Editing a minibinder against a Celeribacter sialate O-acetylesterase

A proline sits in the short loop between a helix and a strand of sialate O-acetylesterase from Celeribacter, our target, and a 70-residue minibinder is modelled across all three elements. Every structure and binding effect described here is computed, not measured.

Target sequence: MSKQSILKNNETAGPVDLVILSGQSNMGGYRSNLGKILPARRACLGASIWHNKVWAPLEVGSGYQKYGAGPEVGFARAWTKTTGKPLHIVKVCKGGASIWREYHPHLPGRKFSELLRETSDALTSQPHRLVGLAWFQGEEDAKRFEWAEAYQQRFSEFLESFRVKLGVCRLPVVCAELSTTNPKFPYIAPVNAAFKAMKAENVSMIKTADFPKPDGVHFTYRGLFELGRRAANSLYQQQR

Starting binder: SSSDSARVARAIRRIRRARRRARGRDDDDREDIQFLAIRILYGPDGRAFWISKKTRRILQKLLRELRRRR

Here is the predicted structure of the unmutated complex.
Amino acid sequence: MSKQSILKNNETAGPVDLVILSGQSNMGGYRSNLGKILPARRACLGASIWHNKVWAPLEVGSGYQKYGAGPEVGFARAWTKTTGKPLHIVKVCKGGASIWREYHPHLPGRKFSELLRETSDALTSQPHRLVGLAWFQGEEDAKRFEWAEAYQQRFSEFLESFRVKLGVCRLPVVCAELSTTNPKFPYIAPVNAAFKAMKAENVSMIKTADFPKPDGVHFTYRGLFELGRRAANSLYQQQR
Amino acid sequence: SSSDSARVARAIRRIRRARRRARGRDDDDREDIQFLAIRILYGPDGRAFWISKKTRRILQKLLRELRRRR
């Protein structure tokens, strides 16, 4: 087939890989402690992040972060090392955001609309290969039995809406196991069961029980960096 | 390929027509036009179709104008 790319006519040119990172506080890095992040874990030279309608360098402390650094650097380090190619990131997250409301595709939820808008703006900015969605969310929906019990249905509707809008019907998705021990989130089991039950919808789940959670809920930056690494490796294997 | 060029030319015409009809309507129409463009530019595997540099610039300009304000 044609060996040309739309970027330039040489043997290494091609669409840039793009991953979407979305979810709630552990995607945002709520307890990452920006001031104590080791230099070795602050950046990824081969990666950029969509911010203010441009591709900005991926580094901790840049303006794309509101409250902390999440899994994005760990993800990017693992992805670019494995592929030898640059990575573009779209990240949309909010602490306390639920699938029953903020990410609900049919309610006037600001996060679902924002996720769609940011993703579509990024995809139209230049040619990409959309490689997947990393979805680190579910704790908010584990607060009530009724929310957790409905999680599989609502997450399936979220993914279908997202996939249909983008025209990518089998978009790979990697989720993170909910491993909180905080009694405010008693219903993590049904949410985790939903992730496990959705393999046929091209959803995988990575384990997080080994990560420290100083407040019972939120990972340290070391955990978030490793979460990113595991998610990248899982998503890469899902391409196969 | 010539079929990919035809898809993109059709996409640009559809976007221009939709943009003209949407004057006086809000962000929902703008979002619909944006997703039409994405579903035309990207295949089901999430990979961008090949298009010429000139055609890509035209499309990006149209979509940028949509993103700024209708």
């Amino acid at each position: 087939m044609s060996k040309q790319s739309i970027l330039k006519n040489n043997e290494t040119a091609g669409p840039v890989d793009l991953v979407i990172l979305s979810g709630q506080s552990n995607m945002g890095g709520y307890r990452s402690n920006l001031g104590k992040i080791l230099p070795a874990r602050r950046a990824c030279l081969g990666a950029s992040i969509w911010h203010n309608k441009v591709w900005a360098p991926l580094e901790v402390g840049s303006g794309y972060q509101k409250y902390g650094a999440g899994p994005e650097v760990g993800f990017a380090r693992a992805w670019t090392k494995t592929t030898g190619k640059p990575l573009h990131i779209v990240k949309v997250c909010k602490g306390g955001a639920s699938i029953w409301r903020e990410y609900h595709p049919h309610l006037p939820g600001r996060k679902f609309s924002e996720l769609l808008r940011e993703t579509s703006d990024a995809l139209t900015s230049q040619p990409h290969r959309l490689v997947g969605l990393a979805w680190f969310q579910g704790e908010e929906d584990a607060k009530r039995f009724e929310w957790a019990e409905a999680y599989q249905q609502r997450f399936s509707e979220f993914l279908e809406s997202f996939r249909v809008k983008l025209g990518v019907c089998r978009l790979p998705v990697v989720c993170a196991e909910l491993s909180t021990t905080n009694p405010k989130f008693p219903y993590i089991a049904p949410v985790n069961a939903a992730f496990k039950a959705m393999k046929a919808e091209n959803v995988s789940m990575i384990k997080t029980a080994d990560f420290p959670k100083p407040d019972g809920v939120h990972f340290t930056y070391r955990g978030l960096f490793e979460l990113g690494r595991r998610a990248a490796n899982s998503l890469y294997q899902q391409q196969r | 390929s010539s079929s990919d060029s035809a898809r993109v030319a059709r996409a640009i015409r559809r976007i221009r027509r939709a943009r003209r009809r949407a004057r006086g309507r809000d962000d929902d129409d703008r979002e619909d036009i944006q997703f039409l463009a994405i579903r035309i530019l990207y295949g089901p595997d999430g990979r961008a179709f090949w298009i010429s540099k000139k055609t890509r610039r035209i499309l990006q300009k149209l979509l940028r104008e949509l993103r700024r304000r209708r």

On the binder's second helix, Phe35 and Ile38 cover a patch containing the target's Leu116, Leu123 and Leu166, flanked by hydrogen bonds from Gln34 and Arg39. In the following loop, Tyr42, Gly46 and Ala48 hydrogen-bond to the target's backbone. The third helix runs from the proline, target Pro127, to target Asp121. Each mutant is built from and compared with the best design so far, called the parent. Edits are always to the binder.

We begin with isoleucine 51 to threonine and glutamine 60 to lysine. Under these edits, predicted binding is severely impaired. Ile51 is a loop residue with no lasting target contact, whereas Gln60, on the third helix, hydrogen-bonds to the backbone of target Ser125. Losing that bond may matter, but the mutant cannot be placed reliably, and neither edit can be blamed alone.

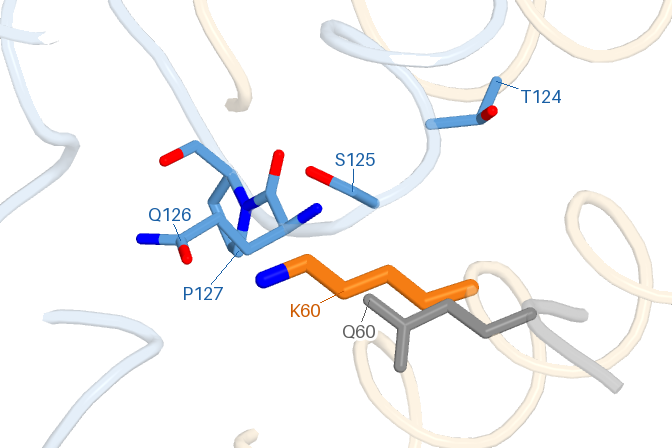
Glutamine 60 to lysine, overlaid on the parent's pose near target Thr124 through Pro127, with the old side chain gray, the new one orange and the target's residues blue. Throughout, dashed lines are the polar contacts of just the one model drawn; the discussion ignores those that don't recur across predictions.

Given phenylalanine 35 to aspartate and tryptophan 50 to phenylalanine, modelled binding drops sharply. No dependable arrangement of the complex emerges. In the parent, the loop's Trp50 has no regular partner, while Phe35 rests against target Leu116, Ser120, Lys165 and Leu166. Burying a carboxylate among leucines is costly, which makes the aspartate the likelier cause.

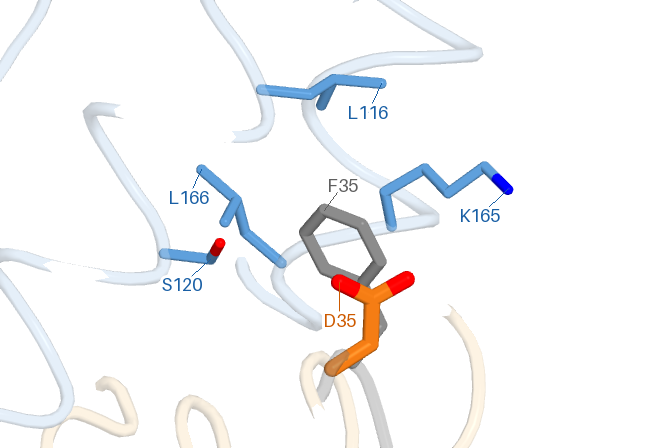
Phenylalanine 35 to aspartate, overlaid on the parent's pose beside target Leu116, Ser120, Lys165 and Leu166.

In simulations of the complex, the mutant with isoleucine 38 to asparagine and tryptophan 50 to isoleucine is predicted to bind far less favorably than the parent. Its placement is also uncertain. Ile38 normally nestles among target Ser120, Leu123, Thr124 and Leu166, where a polar amide would probably shed water for little return. The starting design remains the parent.

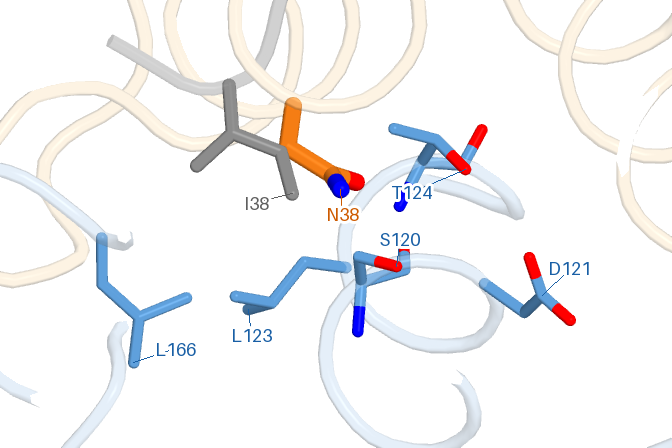
Isoleucine 38 to asparagine, overlaid on the parent's pose among target Ser120, Leu123, Thr124 and Leu166.

Our model suggests that arginine 56 to tryptophan enhances recognition of the target. From the third helix, the arginine meets only target Pro127. The tryptophan lies along Thr124, Ser125, Gln126 and Pro127 of the target and hydrogen-bonds to the Ser125 backbone. A flat ring bearing a hydrogen-bond donor seems well suited to this turn. Binder Glu31 also gains contact with target Leu116. The edit is kept.

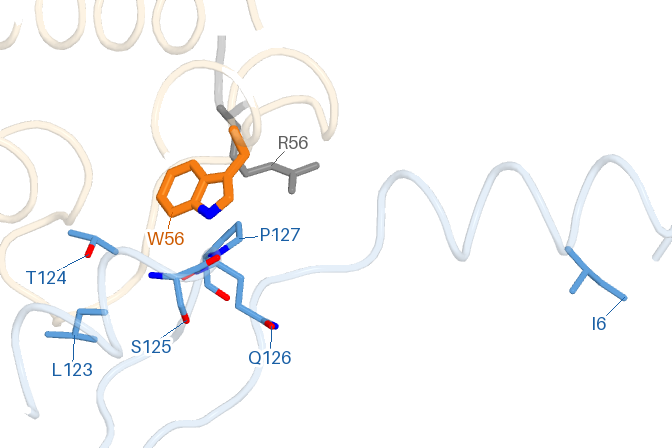
Arginine 56 to tryptophan, with target Ile6 and Leu123 through Pro127.

After arginine 19 to leucine and glutamate 31 to leucine, the binder is expected to gain affinity over the parent. Position 19, on the first helix, stays out of the interface. On the second helix, Leu31 retains the glutamate's contact with target Leu116 and adds target Arg117, plausibly extending the nonpolar patch. Both edits carry forward.

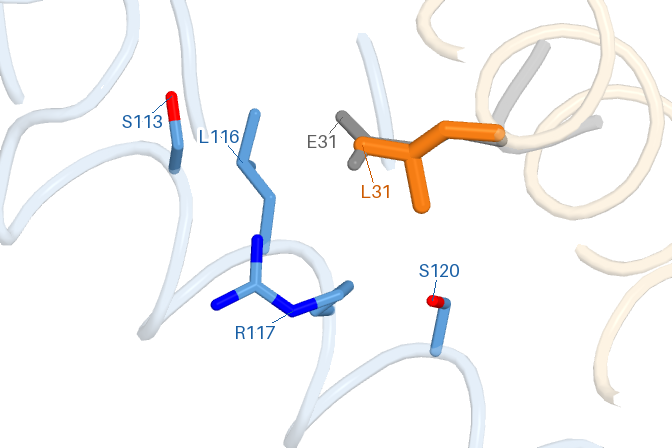
Glutamate 31 to leucine, with target Ser113, Leu116, Arg117 and Ser120.

Next comes isoleucine 51 to methionine; binding holds steady, per the model. Neither side chain engages the target consistently from this loop position, so the exchange appears to have little to act on. The parent keeps its isoleucine.

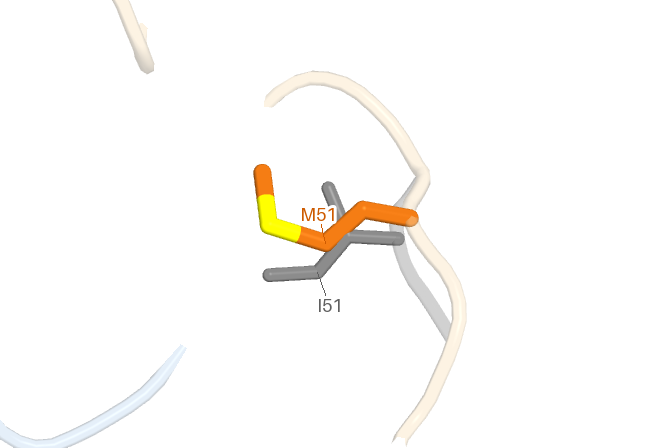
Isoleucine 51 to methionine, with no target residue near enough to draw.

Under arginine 39 to lysine, predicted binding is preserved. The arginine lies against target Lys165 and Gly167 and hydrogen-bonds to the backbone of the former. Lysine retains only the packing with Lys165, while binder Ile38 loses target Leu166 and binder Trp56 loses target Thr124. The hydrogen bond thus looks dispensable when a long, basic side chain remains. The parent is unchanged.

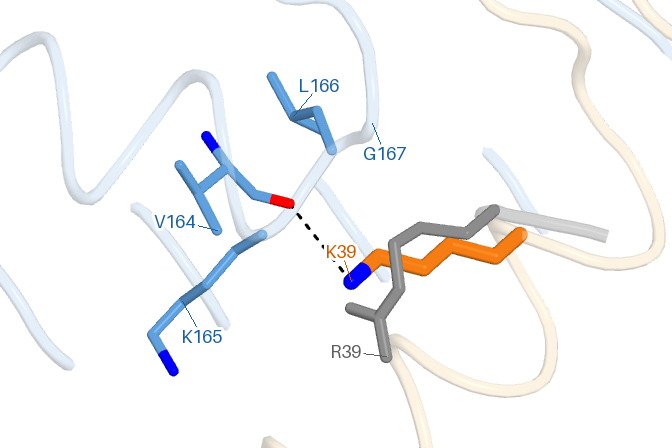
Arginine 39 to lysine, with target Val164 through Gly167.

Given leucine 31 to asparagine and arginine 39 to glutamine, computed binding drops. Asn31 gives up the leucine's packing and only grazes target Ser113 and Arg117, while Gln39 just brushes target Val164 and Lys165. Binder Phe35 also slips from target Leu166, and binder Trp56 from target Thr124. The amides seem to loosen the second helix at two points, though their shares cannot be separated. Both are discarded.

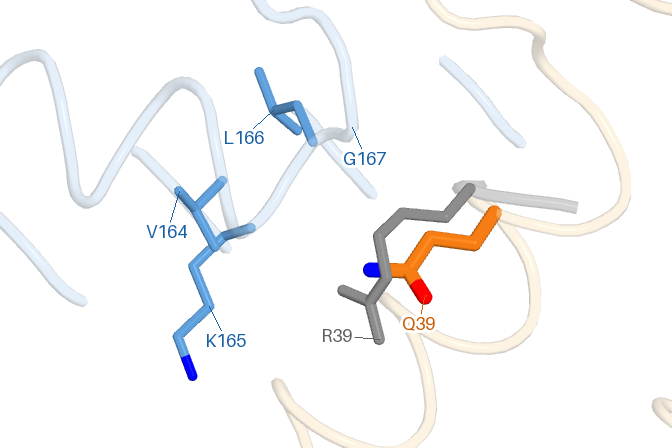
Arginine 39 to glutamine, with target Val164 through Gly167.

In simulations, the mutant with glutamine 34 to asparagine and arginine 67 to lysine is predicted to bind less favorably than the parent. Asn34 still hydrogen-bonds to target Ser120 and Asp121, but lacks a bond that this parent's glutamine makes to the serine's backbone. On the third helix, Arg67 forms a salt bridge with target Asp121 and a hydrogen bond with target Thr124, whereas lysine scarcely reaches the aspartate. Shorter reach at either position could explain the loss, and the parent stands.

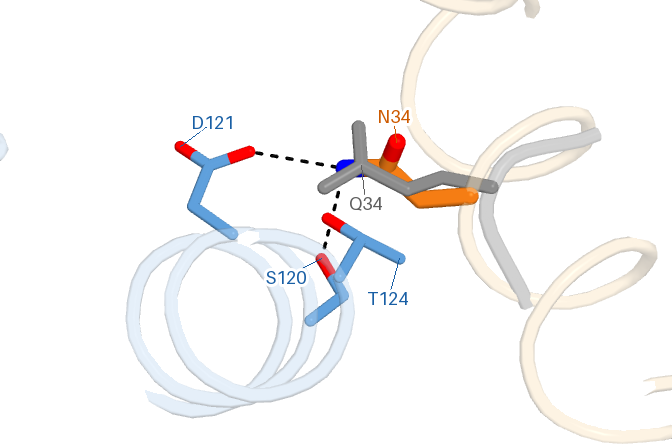
Glutamine 34 to asparagine, with target Ser120, Asp121 and Thr124.

Our model suggests that phenylalanine 35 to leucine, together with alanine 37 to leucine, enhances recognition. The contacts do not explain why. Of the phenylalanine's partners, Leu35 keeps only target Lys165, and position 37, on the same helix, has no steady partner before or after. The binder even loses Gln34's bond to target Ser120, Trp56's contact with target Ser125 and Arg67's salt bridge. Leucine's taste for helices might contribute, but that is conjecture. Both edits join the parent.

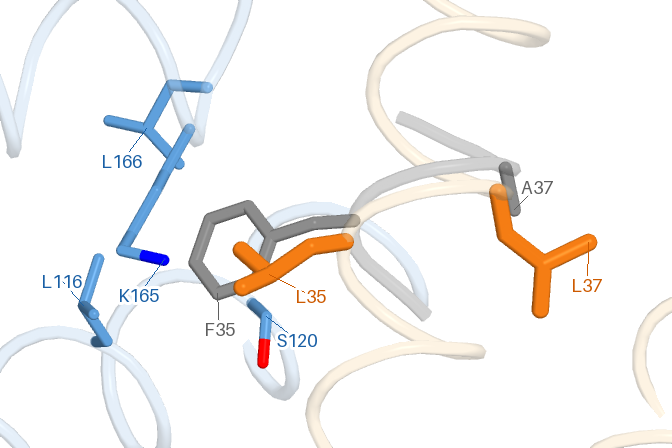
Phenylalanine 35 to leucine and alanine 37 to leucine, with target Leu116, Ser120, Lys165 and Leu166.

After arginine 23 to glycine and tryptophan 50 to asparagine, predicted affinity is on a par with the parent's. Neither loop position holds the target in either form, and the only contact lost is between binder Trp56 and target Thr124. The edits are not kept, but they teach something: tolerance at position 50 strengthens the suspicion that Asp35 and Asn38 drive the large losses in their mutants.

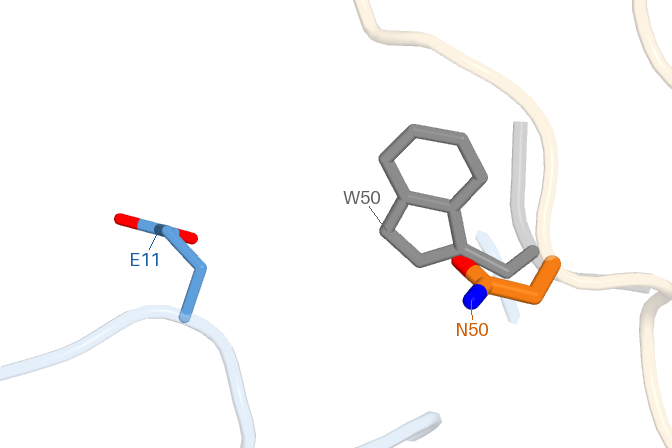
Tryptophan 50 to asparagine, with target Glu11.

Now take glycine 24 to arginine with isoleucine 38 to valine; binding rises, per the model. Position 24 lies in a loop outside the interface. The smaller Val38 releases target Thr124 but still meets target Ser120, Leu123 and Leu166. Meanwhile, binder Gln34 regains its bond to target Ser120, and binder Arg67 its salt bridge to target Asp121. Trimming one carbon may let the helices settle better, although Arg24 could also contribute. This mutant becomes the parent.

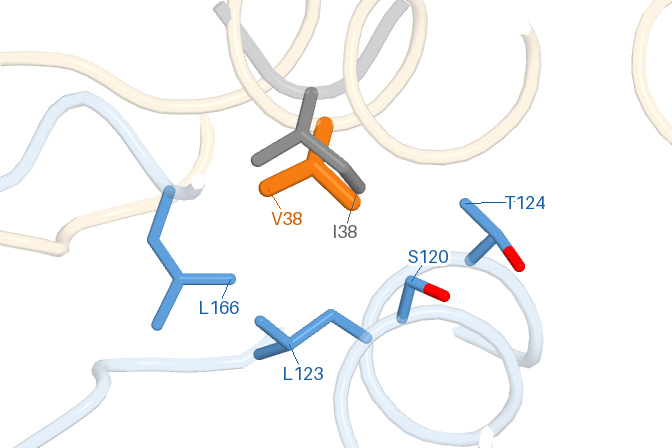
Isoleucine 38 to valine, with target Ser120, Leu123, Thr124 and Leu166.

Under serine 5 to asparagine and glutamine 34 to lysine, modelled binding is impaired. Position 5, on the first helix, makes no regular contact. Lys34 trades the glutamine's hydrogen bonds to target Ser120 and Asp121 for a salt bridge to that aspartate. Binder Arg67 loses its own bridge there, and binder Trp56 leaves target Thr124. The new charge may simply displace an existing partner, and the edits are dropped.

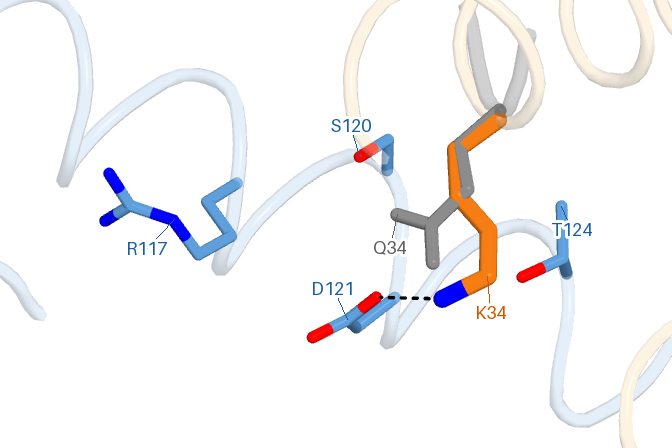
Glutamine 34 to lysine, with target Arg117, Ser120, Asp121 and Thr124.

Given isoleucine 51 to leucine and glutamine 60 to asparagine, predicted binding stays level. Position 51 loses a faint touch on target Asn10. In this parent, Gln60 hydrogen-bonds to the backbone of target Thr124, whereas Asn60 merely skims target Leu7. Binder Leu63 loses target Thr124, and binder Trp56 exchanges target Thr124 and Gln126 for target Ile6 and Leu7. The new packing may offset the losses. The parent is retained.

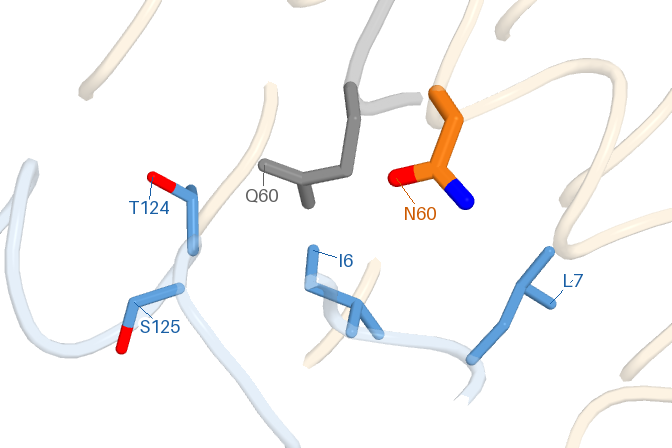
Glutamine 60 to asparagine, with target Ile6, Leu7, Thr124 and Ser125.

The mutant with arginine 21 to alanine and glutamine 60 to lysine is predicted to bind less favorably than the parent. Position 21, on the first helix, stays clear of the interface, while Lys60 forfeits the backbone bond to target Thr124 and finds no replacement. Both mutants containing Lys60 lose ground, yet asparagine is tolerated without that bond, so lysine's charge or length may be the trouble. It is never tested alone, however.

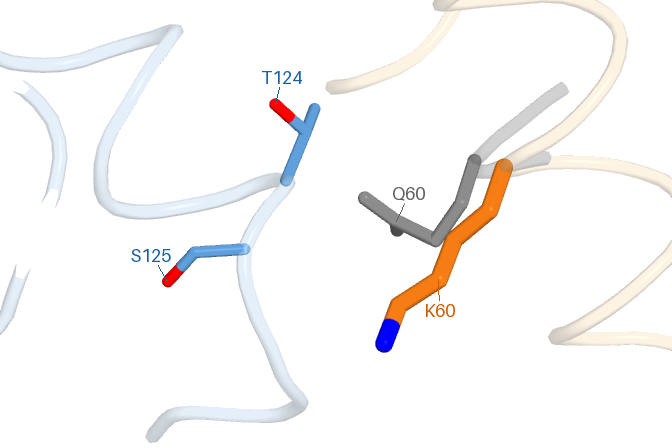
Glutamine 60 to lysine, with target Thr124 and Ser125.

The best design overall carries Leu19, Arg24, Leu31, Leu35, Leu37, Val38 and Trp56, and is predicted to bind far better than the start, with a confidently modelled interface.

Final binder: SSSDSARVARAIRRIRRALRRARRRDDDDRLDIQLLLVRILYGPDGRAFWISKKTWRILQKLLRELRRRR

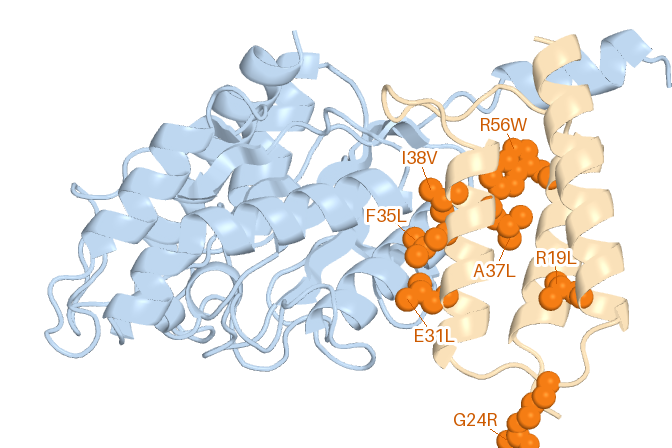
The final complex, with the target pale blue, the binder pale orange and side chains that differ from the start as orange spheres.

For this target, the predictions favor a nonpolar face on the binder's second helix: leucines at 31 and 35 and a compact valine at 38, set against the target's Leu116, Leu123 and Leu166. They also favor tryptophan at 56, spread along the turn at target Pro127, the only gain traced to a single edit. Around this core, the preferred binder has Gln34 and Arg67 sharing target Asp121, arginine or lysine at 39 beside target Lys165, and a neutral amide at 60. Binder Tyr42, Gly46 and Ala48 hold the target's backbone in both the starting and final designs, though no mutant tests them, while positions 50 and 51 appear permissive. On the evidence of paired edits, the choices to avoid are aspartate at 35, asparagine at 31 or 38, glutamine at 39, lysine at 34 or 60, and shortening the side chains at 34 and 67 together.